# Mutating a minibinder against a DUF86 domain-containing protein

The target was a DUF86 domain-containing protein from an Anaerolineae bacterium.

Target sequence: MTALKQLVDDLVRKTSDVETYTAEGRTAFFADTRTQDAVIRCYEVIGEAVKRMPKAFLARFPEVDWQAVAGFRDFLIHRYDKVDLEIVWAAVEQLPALRSVVETMAADPEVLADDEADFI

Starting minibinder sequence: MIEELLRRLREAETPDEFNAVVDELIEFFRERYREFSERELYALAYQILAFMASRGEGRAEEMYEVFRELFEELRQ

Predicted structure:
């Protein structure tokens, strides 16, 4: 179970994946539907992970609008036209701010203690 | 200003408060969208639509169609 550590690990991995998938920039993103699908799927996983996190924990990181992060998943369902992709790209442009907070979460003592103290 | 409207959107506690802010946002963008670059409008669209989808009040589709209209007008 665990939850908190596992959920934060999902955020770390999926925000890193978005960064990797979009590293070649805007033009490459709009030219490649496989990249678009992969990025959108990452945001779906990110939003689901945030929905499962304790609200008290999220409240410790107020610089991110966690309701918007969670809600973006619900917005994305079944939308692939150009306006939708521009909105996804706008989320990607805000990714560095989200990644910065997610990295701080991953180093938080509450998260590190969740599973690392357990014996395997 | 848009910052204050966004703050009021996040802080709305009742459906009446939420709907009033959404009405003000729609009017604000219809009157003043040209004050923003297209890139800025997409960033605002992301923030507003993602938040509104989280609330489940049913106004996100309406706001999305407003933004689509404005982006179409920018291309004319």
């Amino acid at each position: 179970m665990t939850a908190l550590k596992q959920l934060v690990d999902d955020l770390v991995r999926k925000t890193s994946d978005v960064e990797t998938y979009t590293a070649e920039g805007r033009t490459a993103f709009f030219a490649d539907t496989r990249t678009q699908d992969a990025v959108i799927r990452c945001y779906e996983v990110i939003g689901e992970a945030v929905k499962r996190m304790p609200k008290a924990f999220l409240a410790r990181f107020p610089e991110v609008d966690w309701q918007a992060v969670a809600g973006f998943r619900d917005f994305l369902i079944h939308r692939y036209d150009k306006v939708d992709l521009e909105i996804v790209w706008a989320a990607v442009e805000q990714l560095p701010a989200l990644r910065s907070v997610v990295e701080t979460m991953a180093a938080d003592p509450e998260v590190l203690a969740d599973d690392e103290a357990d014996f395997i | 200003m848009i910052e204050e409207l966004l703050r009021r959107l996040r802080e709305a506690e009742t459906p009446d408060e939420f709907n009033a802010v959404v009405d003000e946002l729609i009017e604000f963008f219809r009157e003043r969208y040209r004050e923003f670059s297209e890139r800025e409008l997409y960033a605002l669209a992301y923030q507003i639509l993602a938040f509104m989808a989280s609330r489940g009040e049913g106004r996100a589709e309406e706001m999305y169609e407003v933004f689509r209209e404005l982006f179409e007008e920018l291309r004319q």

No experimental data stand behind these structures or binding outcomes; all are predictions.

## Y42→A, L49→F, F51→L and F71→E

Together, Y42→A, L49→F, F51→L and F71→E sharply reduced predicted binding. On the target, Y42 had rested against E86 and I87, L49 against F75, F51 against Q67, and F71 against V83. The variant could not be placed reliably. Removing rings and putting a charge beside a valine may have weakened hydrophobic packing, but no mutation could be blamed individually. The starting sequence remained the working design.

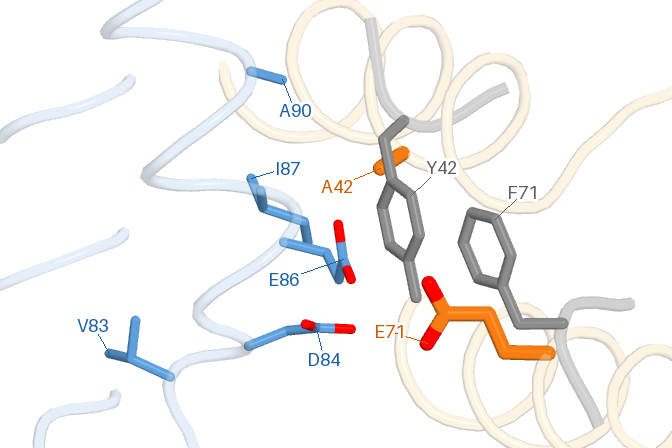
Y42→A and F71→E near target V83, E86 and I87, with old side chains in gray, new ones in orange and target residues in blue. Only one of the repeated predictions is pictured each time, with dashes for its possible hydrogen bonds; a bond that most other predictions lack is treated as absent in the text.

## A50→D

For the A50→D variant, the computed result was a large loss of binding relative to the working design. A50, on the binder's third helix, had fitted against target A68 and F72. With aspartate, no dependable pose emerged. A carboxylate is costly to strip of water, and this nonpolar site probably offered nothing in return.

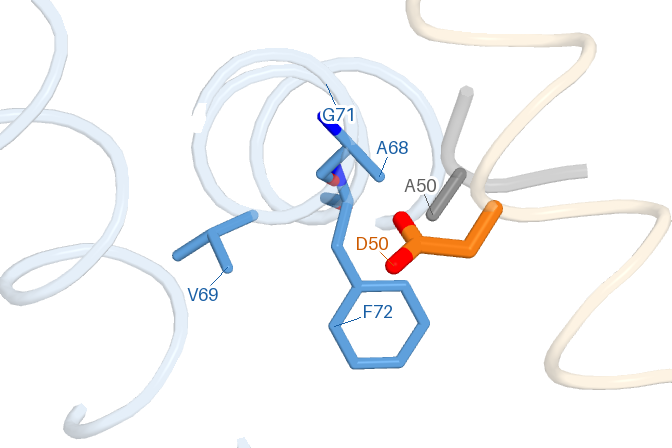
A50→D beside target A68, V69, G71 and F72.

## F51→N and Y64→I

Predicted affinity for the variant with F51→N and Y64→I fell steeply, and its pose was uncertain. F51 had covered target Q67, while Y64, on the fourth helix, had packed against target F75, D84 and I87 and hydrogen-bonded to D84. Isoleucine cannot supply that bond, and asparagine offers little nonpolar surface, so either mutation could have contributed.

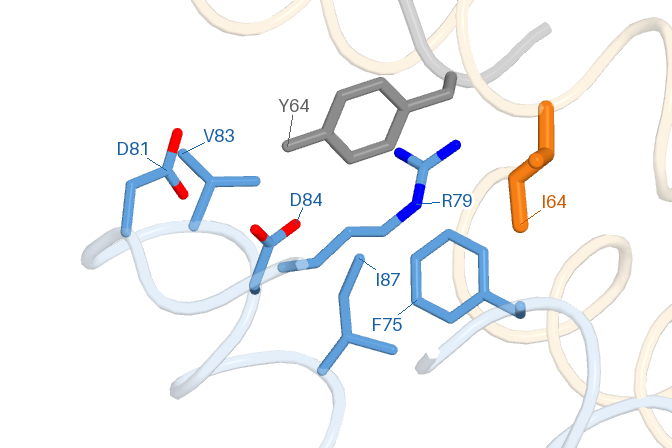
Y64→I near target F75, D84 and I87, with the variant laid onto the earlier design's pose.

## A45→L and Y64→I

When the binder took on A45→L and Y64→I, its predicted engagement with the target was impaired. L45 still met target I87, as alanine had. I64, however, kept only target F75, and binder R68 lost its salt bridge to target D81 and its contact with V83. The shorter side chain at 64 may have loosened this region, although L45 could have shared responsibility.

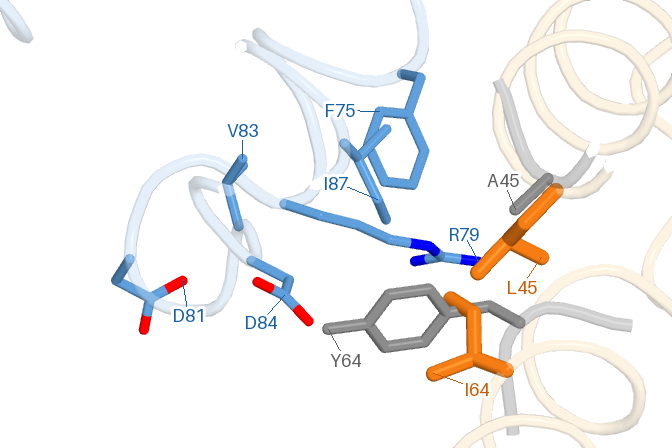
Y64→I and A45→L with target F75, V83, D84 and I87.

## Y42→L and Y64→H

With Y42→L and Y64→H in place, binding was expected to decrease. L42 retained target E86, and H64 touched target F75 and R79 while preserving a hydrogen bond to D84. Neither reached target I87, which both tyrosines had covered. New salt bridges formed elsewhere, but binder E38 also approached the like-charged target E86. Keeping the hydrogen bond was apparently insufficient to offset these changes.

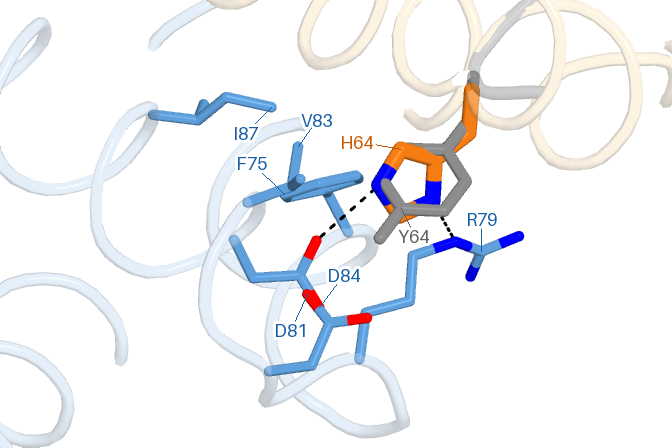
Y64→H among target F75, R79, D84 and I87.

## A50→E

A50→E greatly reduced predicted binding. Glutamate still lay against target A68 and F72, but the neighboring binder F51 lost target Q67. Both acidic replacements had now fared poorly on their own, suggesting that this site tolerated charge, extra bulk or both badly.

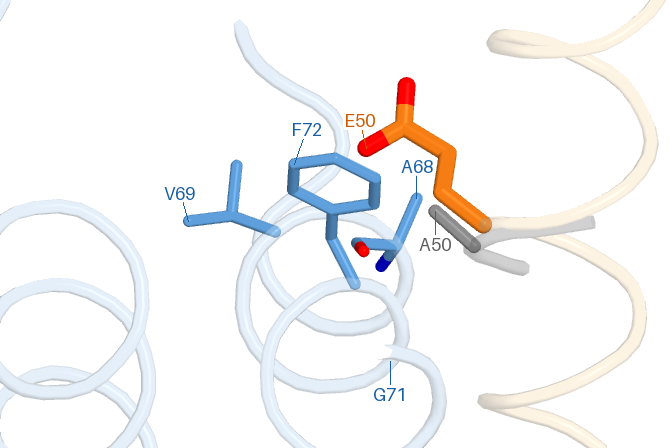
A50→E beside target A68, G71 and F72.

## A53→I

The A53→I variant showed a loss of computed binding against the working design. A53 had sat against target G71 and F75; isoleucine kept only F75. Binder L49 lost that same ring, and Y64 lost its packing against target D84 and I87. A branched side chain probably needed more room than was available and displaced its neighbors.

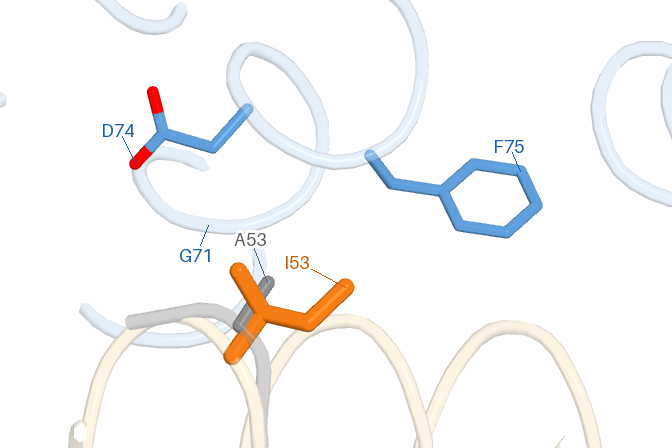
A53→I facing target G71, D74 and F75.

## Y46→E

Predicted affinity for the Y46→E variant stayed about the same. Y46 had spanned target F72, I87, A91 and Q94. Glutamate exchanged Q94 for A90 and kept the rest, perhaps by packing its methylene groups while leaving its charge exposed. Elsewhere, binder S54 gained a hydrogen bond to target Q67, and binder R68 lost its salt bridge. The ring appeared dispensable, but without a gain the working design kept Y46.

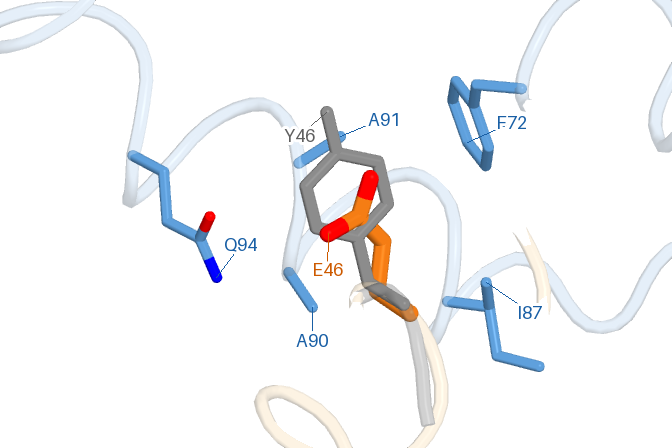
Y46→E with target F72, I87, A90, A91 and Q94.

## Y46→M, A53→L, S54→H and R68→Y

A binder carrying Y46→M, A53→L, S54→H and R68→Y was predicted to engage the target far less well, and no trustworthy pose was found. The mutations replaced the ring against target F72, enlarged small residues facing target G71 and Q67, and removed the charge paired with target D81. Crowding at 53 would agree with the isoleucine result, but this variant could not establish it.

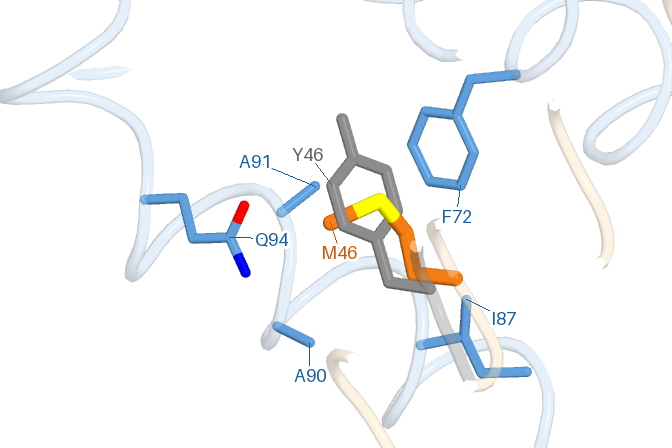
Y46→M near target F72, I87, A91 and Q94.

## A50→G

Once A50→G was introduced, binding was expected to increase. Alanine had pressed against target A68 and F72, whereas glycine only grazed these residues, Q67 and G71. Binder Q47 gained a hydrogen bond to target Q94, and F51 reached target A68, although binder Y46, A53 and Y64 each gave up some packing. Glycine usually destabilizes helices, but here removing a methyl group may have let the helix settle more comfortably against the target. This variant became the working design.

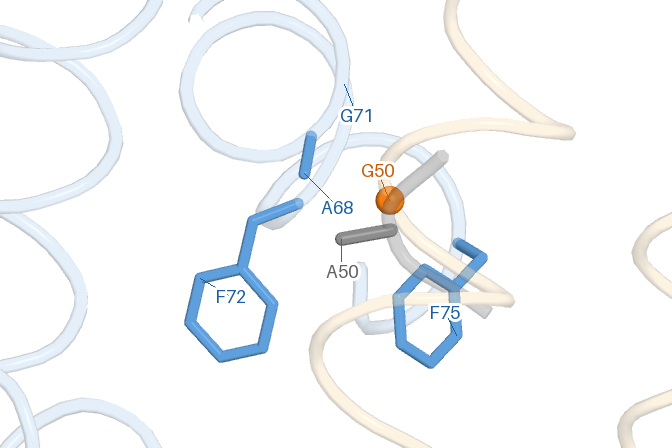
A50→G opposite target A68, G71, F72 and F75.

## Y46→I and R68→S

The pair Y46→I and R68→S cut predicted binding severely, leaving no reliable pose. Y46 had contacted target F72, A91 and Q94. Binder R68 had paired with target D81 and touched V83, though it also lay near the positive R79. Both replacements shortened the binder's reach, but their effects could not be separated.

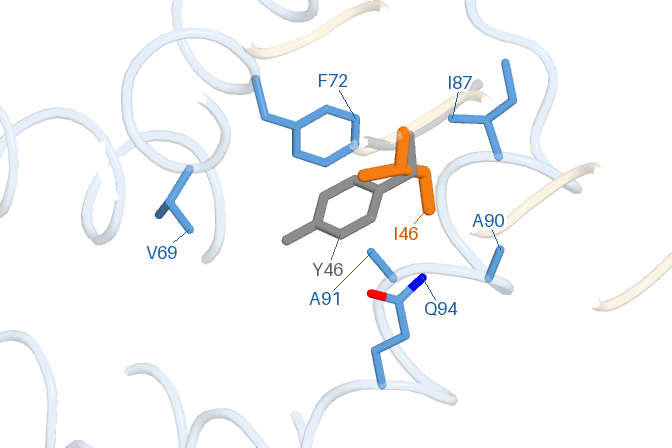
Y46→I near target F72, A91 and Q94.

## L49→V and G50→S

For L49→V with G50→S, the computed result was weaker binding than in the working design. V49 still touched target F75, and S50 pressed against target A68 and F72 much as alanine had. The Q47 hydrogen bond and the F51 contact with target A68, both acquired with glycine, disappeared. This fitted a preference for minimal bulk at 50, though valine may also have mattered.

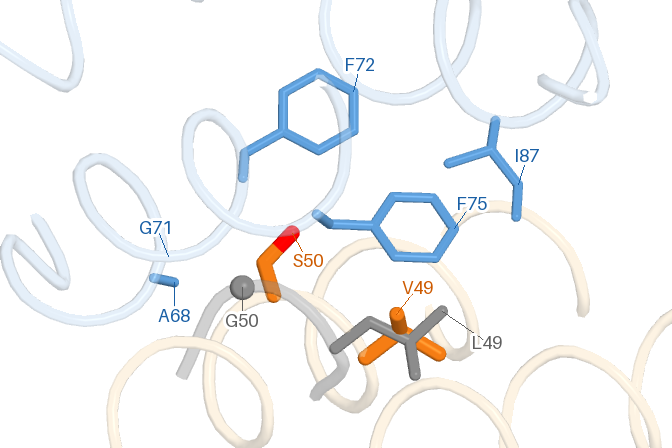
G50→S and L49→V with target A68, F72 and F75.

## F51→W and E65→M

Predicted affinity went down with F51→W and E65→M. Tryptophan retained the contacts with target Q67 and A68 and added a hydrogen bond to Q67. Binder E65 had only brushed target R79, and methionine found no steady partner. Meanwhile, binder Y42 lost target V83 and Q47 lost target Q94. The larger ring may have shifted the helix, but the contacts gave no clear explanation.

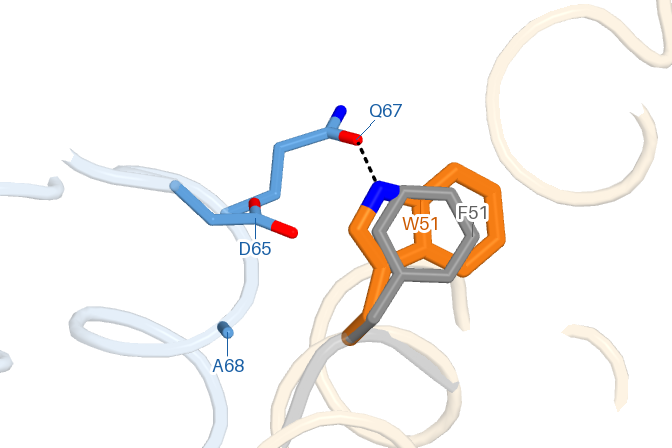
F51→W beside target D65, Q67 and A68.

## R10→Q, S54→V, Y64→R and R68→D

When the binder took on R10→Q, S54→V, Y64→R and R68→D, its predicted engagement was greatly impaired. Q10 hydrogen-bonded to target D65, which arginine had scarcely touched, and R64 formed salt bridges with target D81 and D84. However, position 64 lost target F75, V54 traded target Q67 for A70, and binder D68 barely reached target V83 and no longer paired with D81. Binder Y42 also lost target V83 and I87. The new polar interactions apparently could not make up for the lost packing.

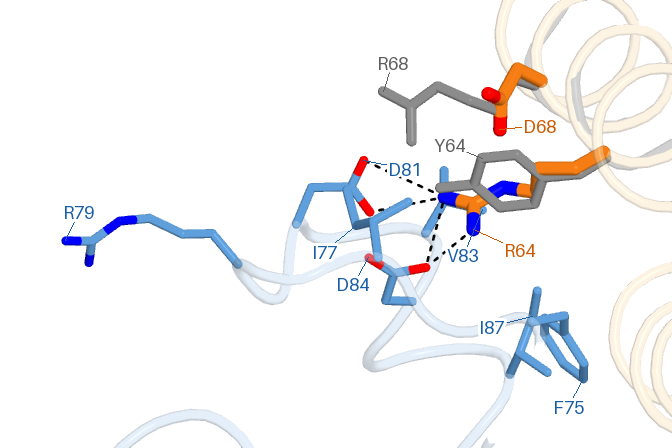
Y64→R and R68→D among target F75, D81, V83 and D84.

## Y42→K and Y46→S

With Y42→K and Y46→S, binding was expected to drop far below that of the working design. Y42 had covered target V83, E86 and I87, and Y46 had covered target F72, A91 and Q94. No convincing pose remained. Losing both rings from one face of the helix probably removed too much nonpolar surface.

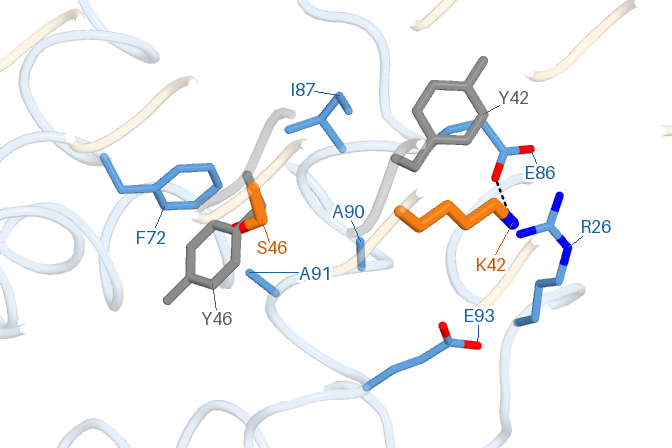
Y42→K and Y46→S near target F72, E86, I87 and A91.

## Q47→N and R68→L

Q47→N and R68→L together boosted predicted binding. N47 gave up the hydrogen bond to target Q94 and only skimmed A68 and Q94. L68 packed against target D84, sacrificing arginine's D81 salt bridge and V83 contact but removing a positive charge near target R79. Binder A53 regained target F75, and Y64 packed against D84 again, now bonding to its backbone, while Y42 lost target V83 and I87. Relief of repulsion may have helped, although other replacements of R68 had appeared in poor variants and neither mutation was tested alone. Both were carried forward.

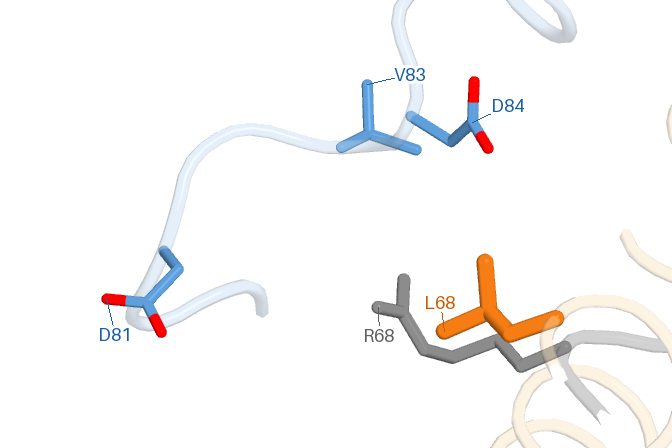
R68→L beside target D81, V83 and D84.

## E24→A, N47→T, F51→L and R55→H

The variant combining E24→A, N47→T, F51→L and R55→H showed a computed gain in binding. Position 24 made no steady target contact before or after, and T47 lightly touched target D65 and A68. L51 packed against target Q67 and A68, where phenylalanine had by then reached only Q67. H55 hydrogen-bonded to Q67, whereas arginine had lacked a steady partner. Binder S54 also bonded to Q67, and E57 gained packing and a hydrogen bond with target H78. This network plausibly helped, but no single mutation earned the credit. All four entered the working design.

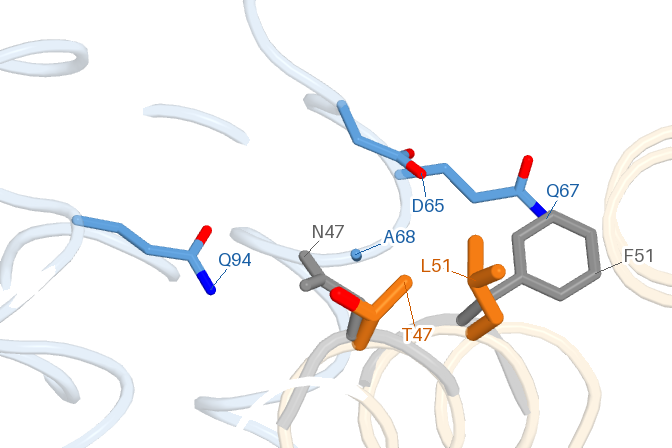
F51→L and N47→T with target D65, Q67, A68 and Q94.

## The final design

The best design carried E24→A, Q47→T, A50→G, F51→L, R55→H and R68→L. It was predicted to bind far better than the starting minibinder, with a confidently modelled interface.

Final sequence: MIEELLRRLREAETPDEFNAVVDALIEFFRERYREFSERELYALAYTILGLMASHGEGRAEEMYEVFLELFEELRQ

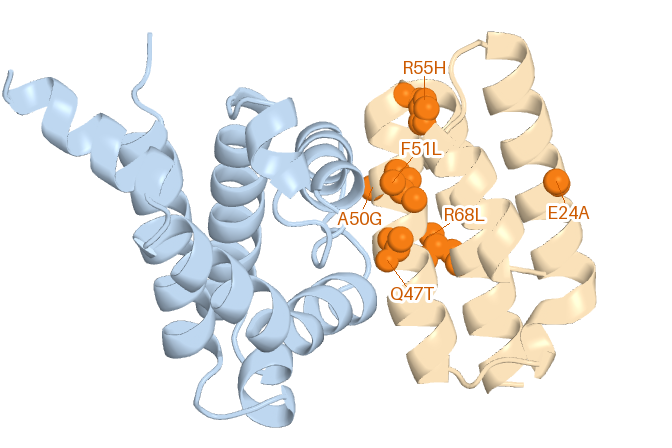
The final complex, with the target in pale blue, the binder in pale orange and side chains that differ from the start as orange spheres.

## What the target wants from a binder

The predictions favored a close fit of the binder's third and fourth helices around target F72, F75 and I87. Glycine was preferred at binder position 50 and alanine over isoleucine at 53. Around them, binder A45, Y46, L49 and F71 supplied nonpolar packing, and Y42 rested on target E86. Position 46 also tolerated glutamate. Tyrosine suited 64, combining broad packing with a hydrogen bond to target D84, although its replacements were only tested alongside other mutations.

At the edges, the favored design placed leucine at 51 against target Q67 and A68, and at 68 against target D84. Binder S54 and H55 hydrogen-bonded to target Q67, and E57 to target H78. Binder R10, R39 and E61 formed salt bridges with target D65, E93 and R79, respectively.

The predictions argued against acidic residues at 50, added bulk at 50 or 53, and removing both tyrosines at 42 and 46. They also gave no support to trading the central packing for extra salt bridges.